Redesigning a nanobody against dihydrodipicolinate reductase

The target was dihydrodipicolinate reductase from Alphaproteobacteria: MHLRLTAAALLFALPAFAQDLATGEAITAAISGNTVQGSMVASGAYTEFYAEDGTIKGDGYTGTWKVEGDTMCFDYGEGANCWGVRINGDQVAWIKDGAEDGTGTLVKGNPNNF

The starting nanobody, numbered sequentially along its chain, was: EVQLVESGGGLVQPGGSLTLSCAASGFTFKITYEAWYRQAPGKKRELVAGVNSDGTTIYMDSVKGRFTISRDNAKNSVYLQMNSLRAEDTAVYYCAALVVIAPFYAKYYWGQGTLVTVSS

Predicted starting complex, target first:
Amino acid sequence: MHLRLTAAALLFALPAFAQDLATGEAITAAISGNTVQGSMVASGAYTEFYAEDGTIKGDGYTGTWKVEGDTMCFDYGEGANCWGVRINGDQVAWIKDGAEDGTGTLVKGNPNNF
Amino acid sequence: EVQLVESGGGLVQPGGSLTLSCAASGFTFKITYEAWYRQAPGKKRELVAGVNSDGTTIYMDSVKGRFTISRDNAKNSVYLQMNSLRAEDTAVYYCAALVVIAPFYAKYYWGQGTLVTVSS
């Protein structure tokens, strides 16, 4: 008799390497207590330590950071600005409005003693 | 605190010349864009000329060929050379700069203004 086979095989078994933005949980795990050293398109080279208490420590300046939803927000005393984050190993990219505004390399801890 | 200080304004005859200067201080990172604006009595503030860090310039149509903006990054200064001045150029001229104050934040800063009067 006729048996209809429904093939619902693995259509969603996409490569794990999709360039999706990180979840807020992934951002926290990568960033909290760690340093990013990189470059922003608009501002150039930077190195920042993101303390677990929400403090940003840089060379001669401070700010605050937090995760809101699936974004990382930075506030240096003039209000928060937020980016999506793409994470691939130790590489991060800062994404806003579909554009990559900057990049960085994750470094464990606070090696610059900021 | 970031400060922008204009100088070089004054009274000048039609057809004359002036050079405006703007010195920037108190910033931690860098300046990415510098501009001159002007505001005549009863009018809106308008962009006169701007210059990016790569040297790209823009001018309002009425000043093209008469005014030249330039920047000296070593002196943290921007200049406006104004030639062939006309009565309609009479205004308070303001220096403006887009200053990077942190890696993820830039802010516009404004000077106090310098008066340029073009009159016989």

All structures and binding outcomes here were computed, with no measured affinities behind them.

The first candidate combined K30R, F104Y and Y105F, which were predicted to hurt binding. In the starting binder, Phe104 of the CDR3 loop sat among target residues Met40, Tyr46, Glu48, Phe74, Tyr76, Trp83 and Trp94. An added hydroxyl may have suited this largely nonpolar pocket poorly, but the candidate could not be placed reliably on the target, and the changes could not be judged separately.

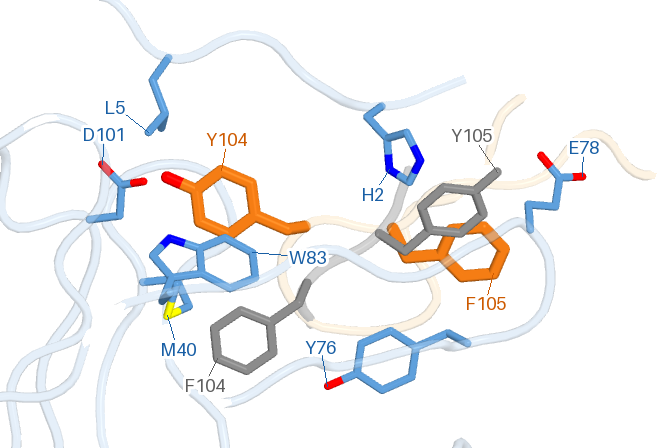
F104Y and Y105F are shown with old side chains in gray, new ones in orange, and target residues including Met40, Tyr76, Glu78 and Trp83 in blue. Each close-up shows one of several predicted models, with close polar atoms joined by dashes; the description keeps to bonds found in a majority of the models.

Predicted binding with I101N, A102V and F104L worsened sharply. The binder's Ile101 had made no steady contact, while its Ala102 had rested against target Tyr76. No dependable complex emerged. Valine may have crowded that tyrosine, and leucine lacks the flat ring that Phe104 had offered the aromatic pocket.

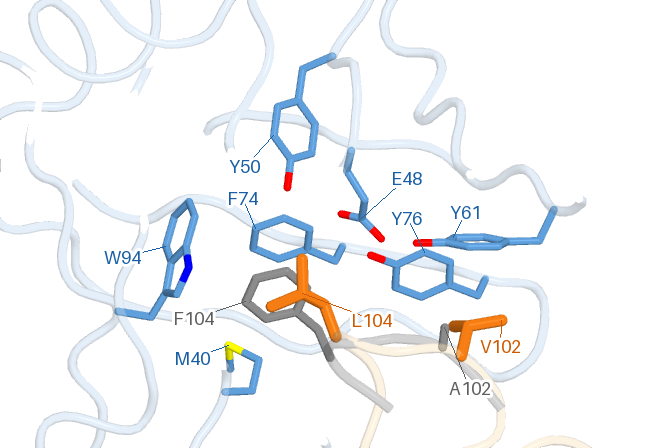
F104L and A102V are shown with target Met40, Phe74, Tyr76 and Trp94.

The binder bearing P103K and F104R was expected to engage the target far less tightly than the starting design. Its Pro103 had nestled against target Tyr46, Glu48 and Tyr61, with a backbone hydrogen bond to target Ser43. The new arrangement was uncertain, but losing a rigid proline and bringing charge to a nonpolar pocket were both plausible costs.

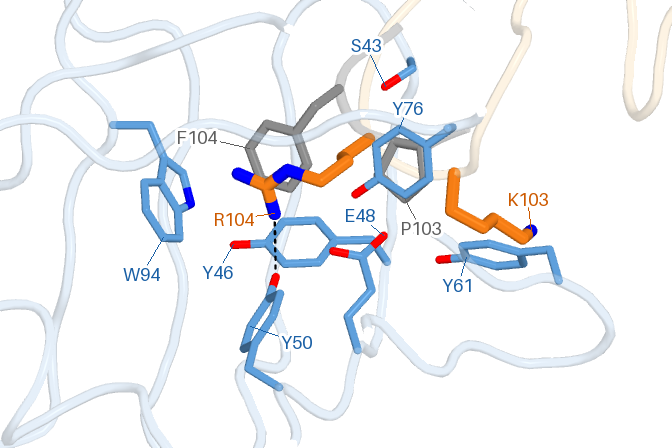
F104R and P103K are shown with target Ser43, Tyr46, Glu48 and Tyr61.

Here F104W and Y105V lowered predicted binding. The binder's Tyr105 had lain against target Tyr76 and Glu78. Valine offers less surface there, and tryptophan may have been too bulky for the pocket, though without a trustworthy model neither idea could be checked.

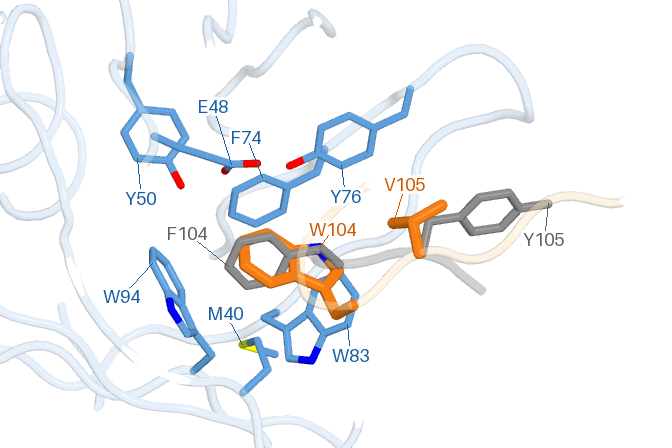
F104W and Y105V are shown with target Phe74, Tyr76, Trp83 and Trp94.

When introduced into this binder, F29Y and K107R impaired modelled binding. The binder's Phe29, in CDR1, had touched target Tyr61, and its Lys107, in CDR3, had formed a salt bridge with target Glu78. Both changes were conservative, and no reliable contacts were available to explain the loss.

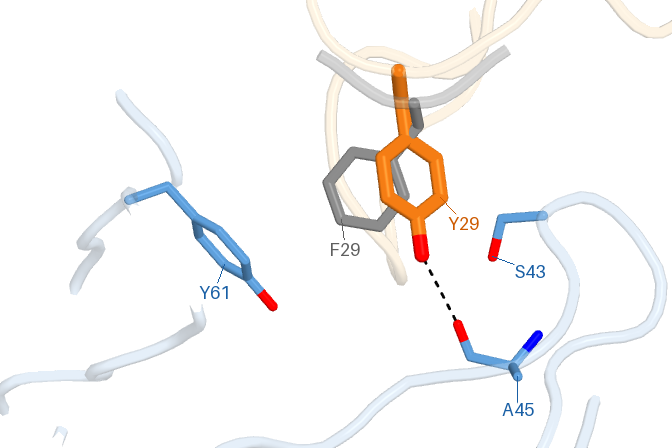
F29Y is shown with target Ser43, Ala45 and Tyr61.

Next came F29L and F104L, which hurt predicted binding badly. They removed the binder rings that had met target Tyr61 and the pocket, and the candidate found no convincing position. Since leucine is also hydrophobic, shape or aromatic character probably mattered at one or both sites.

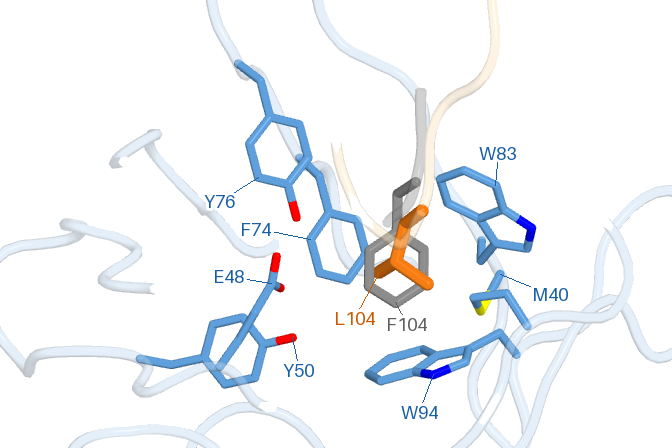
F104L is shown with target Met40, Phe74, Trp83 and Trp94.

Computed binding with T32L worsened. The binder's Thr32, in CDR1, had only grazed target Ala42, and the placement of the leucine variant was unclear. So faint a contact did not explain the result, although a larger, nonpolar side chain might have disturbed the loop.

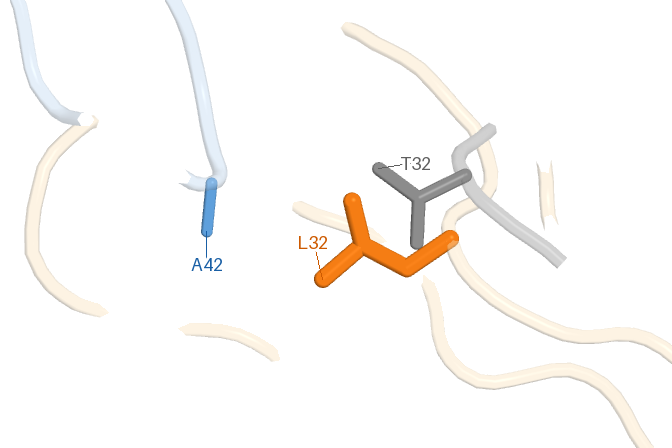
T32L is shown with target Ala42.

The binder bearing V100N, A102R and F104R was predicted to hold the target far less tightly than the starting design. Its Val100 had touched target Ser43, its Ala102 target Tyr76, and its Phe104 the pocket. All became polar or charged, and no credible complex resulted. The cost of burying arginine was one likely contributor.

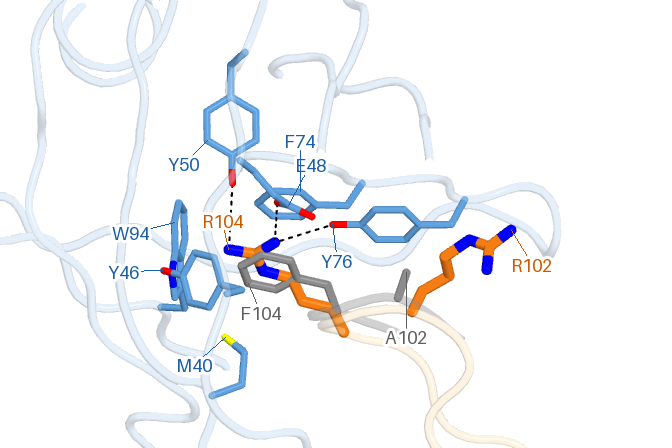
F104R and A102R are shown with target Met40, Tyr46, Phe74 and Tyr76.

Here V100Y raised predicted binding. The binder's Val100 had reached only target Ser43, whereas Tyr100 lay against both Ala42 and Ser43 of the target. The larger ring apparently let CDR3 cover more of a patch of small side chains. This candidate became the best design so far, and V100Y was carried forward.

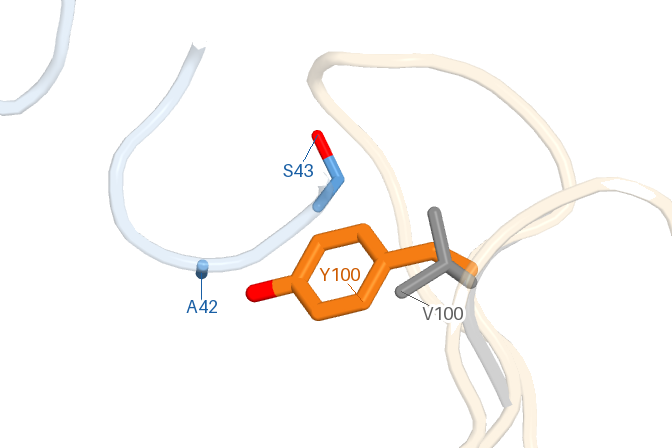
V100Y is shown with target Ala42 and Ser43.

When introduced into that design, Y100I, A102Q and Y105L severely impaired modelled binding. The binder lost the rings that had met target Ala42, Ser43, Tyr76 and Glu78. Its Ala102 had been touching target Tyr61 and Tyr76, where glutamine may not have fitted, but the new complex was too uncertain to tell.

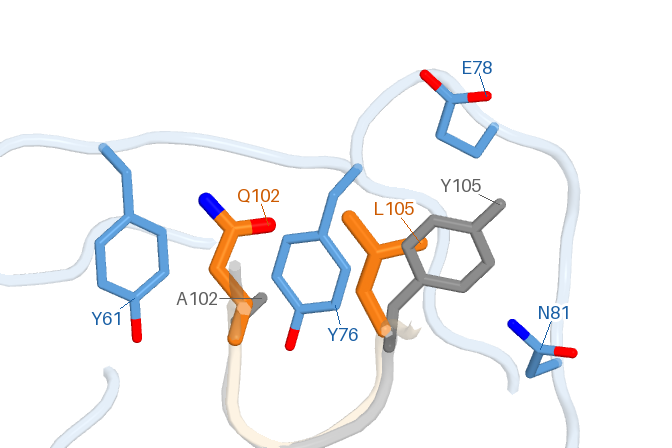
Y105L and A102Q are shown with target Tyr61, Tyr76, Glu78 and Asn81.

The next candidate paired Y33D with K107R, which helped predicted binding. Binder position 33, in CDR1, had no steady target contact before or after. The binder's Arg107 kept the salt bridge to target Glu78, and its Tyr105 gained a hydrogen bond to the same glutamate. That bond may have contributed, though neither change was isolated. Both joined the best design so far.

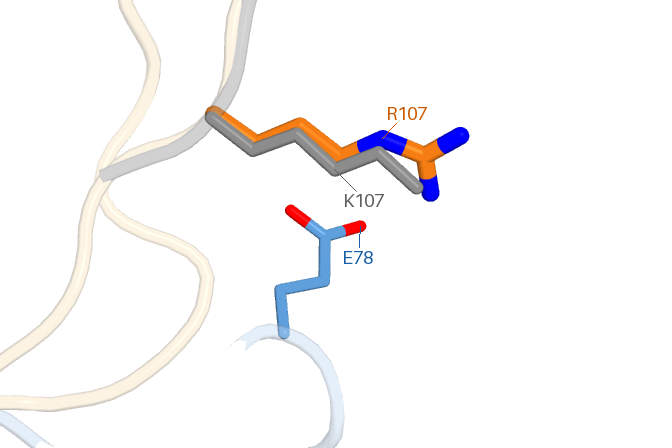
K107R is shown with target Glu78.

Expected binding with F29S, Y100Q and A102H worsened greatly. The binder's Phe29 had been touching target Ser43, Tyr46 and Tyr61, and its Tyr100 had covered target Ala42 and Ser43. The candidate had no well-defined placement. Losing both rings while enlarging position 102 may have removed packing and added crowding.

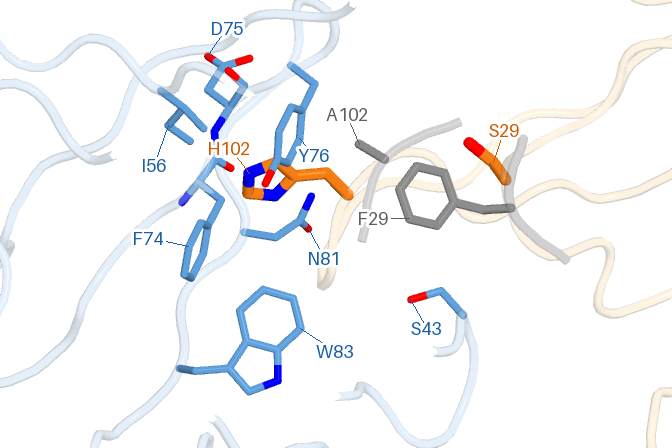
A102H and F29S are shown with the variant laid onto the earlier design's pose, alongside target Ser43, Phe74, Tyr76 and Trp83.

The binder bearing K30R was predicted to engage the target about as tightly as the best design so far. In CDR1, Arg30 kept the lysine's contact with target Ser43 and added a hydrogen bond to the backbone of target Val41. Such a bond may gain little when it merely replaces one to water. The change was not kept.

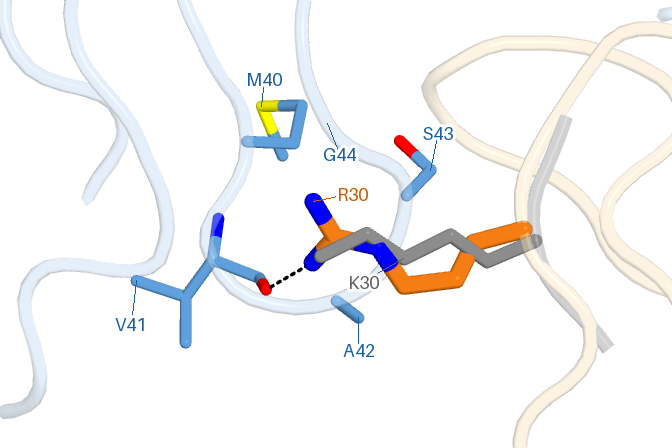
K30R is shown with target Val41, Ala42 and Ser43.

Here Y100V and Y105L lowered computed binding steeply. The binder's Val100 no longer reached target Ala42, and its Leu105 still touched target Tyr76 and Glu78 but lost the hydrogen bond. Nearby contacts shifted in both directions. Undoing the helpful V100Y probably explained part of the drop, while the leucine's share remained unknown.

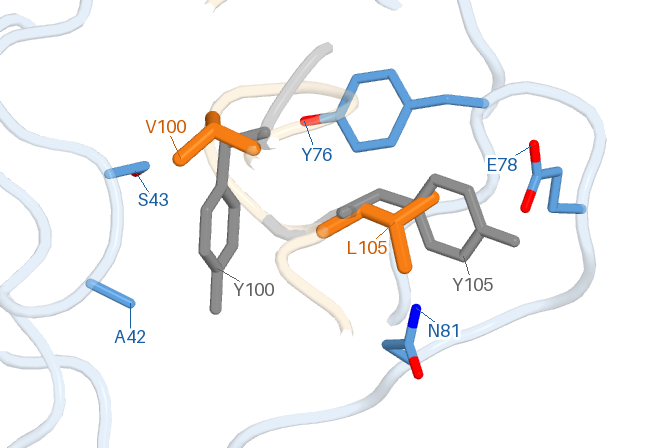
Y105L and Y100V are shown with target Ala42, Ser43, Tyr76 and Glu78.

When introduced together, P103W, F104K and R107Y greatly impaired predicted binding. The binder gave up its snug proline, its pocket-filling ring and its salt bridge to target Glu78, and no reliable arrangement replaced them. As with arginine earlier, a charge at position 104 was probably ill suited to the pocket.

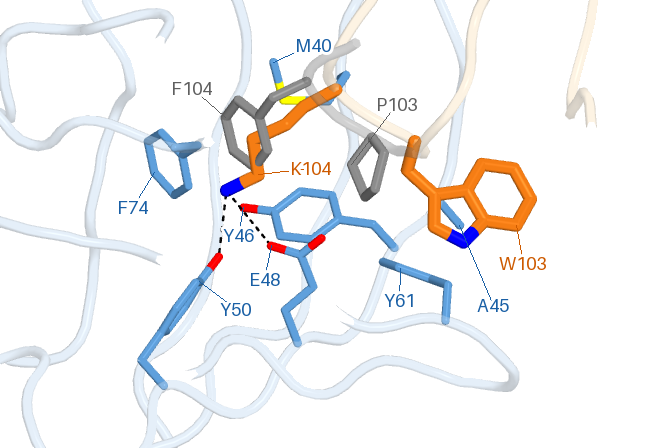
F104K and P103W are shown with target Met40, Tyr46, Tyr61 and Phe74.

Another candidate brought together I58E, A102G and Y105D, which helped modelled binding. Binder position 58, in CDR2, had no steady contact in either form. The binder's Gly102 only brushed target Tyr76, and its Asp105 lay against target Tyr76 and Asn81, giving up the tyrosine's contact with target Glu78. The binder's Arg107 also lost its salt bridge, but its Phe27 now met target Tyr61 and its Ile101 met target Tyr76 and Glu78. A small, flexible glycine may have let the loop settle differently, though credit belonged to the set. All three changes entered the best design so far.

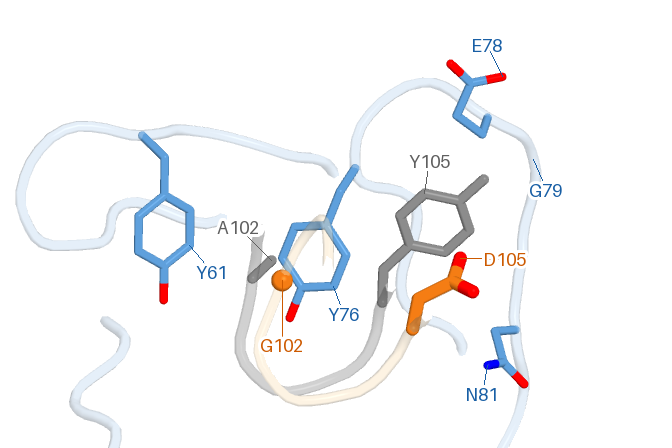
Y105D and A102G are shown with target Tyr61, Tyr76, Glu78 and Asn81.

Predicted binding with K30R and I101L worsened. The binder's Arg30 hydrogen-bonded to the target backbone at Ser43 and Ala45 instead of Ala42, and its Leu101 kept target Glu78 but lost target Tyr76. Binder Phe27, Phe104 and Asp105 also lost contacts. Because K30R alone had been neutral, suspicion fell on leucine's different branching, although that comparison came from an earlier design.

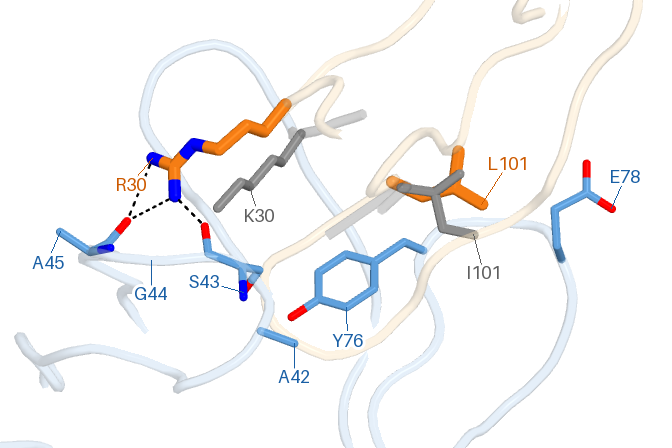
K30R and I101L are shown with target Ala42, Ser43, Ala45, Tyr76 and Glu78.

The binder bearing T32L, I101L and F104I was expected to engage the target less tightly than the best design so far. Its Leu32 now pressed against target Ala42 and Ser43, but its Leu101 again lost target Tyr76, and its Phe27 and Phe29 lost packing. Binder Ile104 stayed in the pocket, with its backbone bonding to target Tyr76 in place of Asn81 and Trp83. The new contacts apparently did not repay the losses.

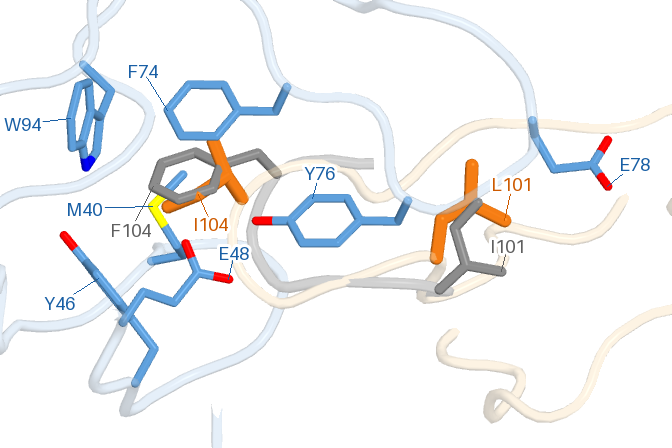
F104I and I101L are shown with target Met40, Tyr46, Phe74, Tyr76 and Glu78.

Here F104I alone lowered predicted binding sharply. The binder's Ile104 still touched target Met40, Phe74, Trp83 and Trp94, but lost target Tyr46 and Tyr76 and the backbone hydrogen bonds to target Asn81 and Trp83. This suggested that the phenyl ring both filled the pocket and positioned the backbone. The milder loss in the previous candidate implied that its other changes had partly compensated.

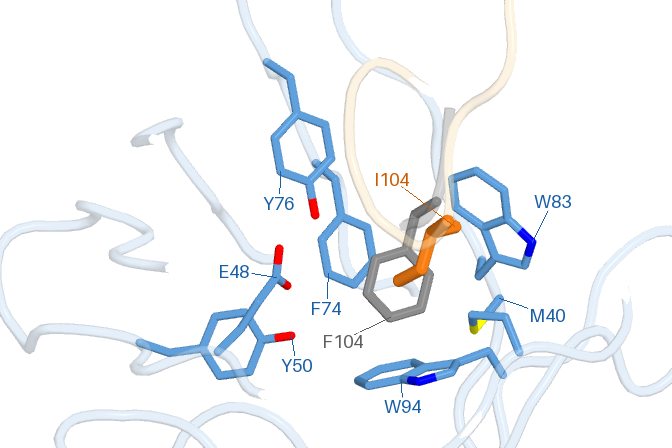
F104I is shown with target Met40, Phe74, Tyr76, Trp83 and Trp94.

The best design overall carried Y33D, I58E, V100Y, A102G, Y105D and K107R. It was predicted to bind far better than the starting nanobody, with moderate confidence in its modelled interface. Its sequence was: EVQLVESGGGLVQPGGSLTLSCAASGFTFKITDEAWYRQAPGKKRELVAGVNSDGTTEYMDSVKGRFTISRDNAKNSVYLQMNSLRAEDTAVYYCAALVYIGPFDARYYWGQGTLVTVSS

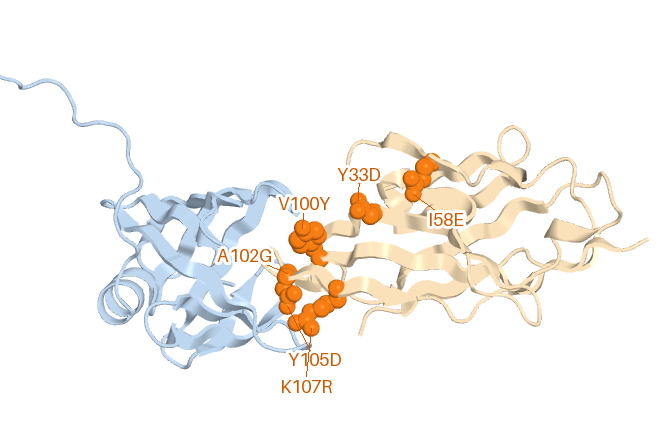
The whole final complex is shown with the target in pale blue, the binder in pale orange, and side chains that differ from the start as orange spheres.

The predictions favored a binder anchored by Pro103 and Phe104. The proline lay against target Tyr46, Glu48, Tyr61 and Tyr76 and bonded through its backbone to target Ser43, while the phenylalanine filled the target pocket of Met40, Tyr46, Phe74, Tyr76, Trp83 and Trp94. Around this core they favored tyrosine at binder position 100 over target Ala42 and Ser43, the only gain traced to a single change. The preferred binder also kept Ile101 against target Tyr76 and Glu78, the rings of Phe27 and Phe29 against target Tyr61, and Lys30 beside target Ser43. Its small Gly102, polar Asp105 near target Asn81 and basic Arg107 near target Glu78 were favored only within combinations, as were its Asp33 and Glu58, which made no steady contact.

Above all, the predictions argued against replacing the binder's Phe104, since every candidate that did so fared worse, whether the substitute was aliphatic, charged or another aromatic. Less directly, they argued against enlarging binder position 102, replacing its Pro103 or Ile101, or removing its rings at 29 and 100.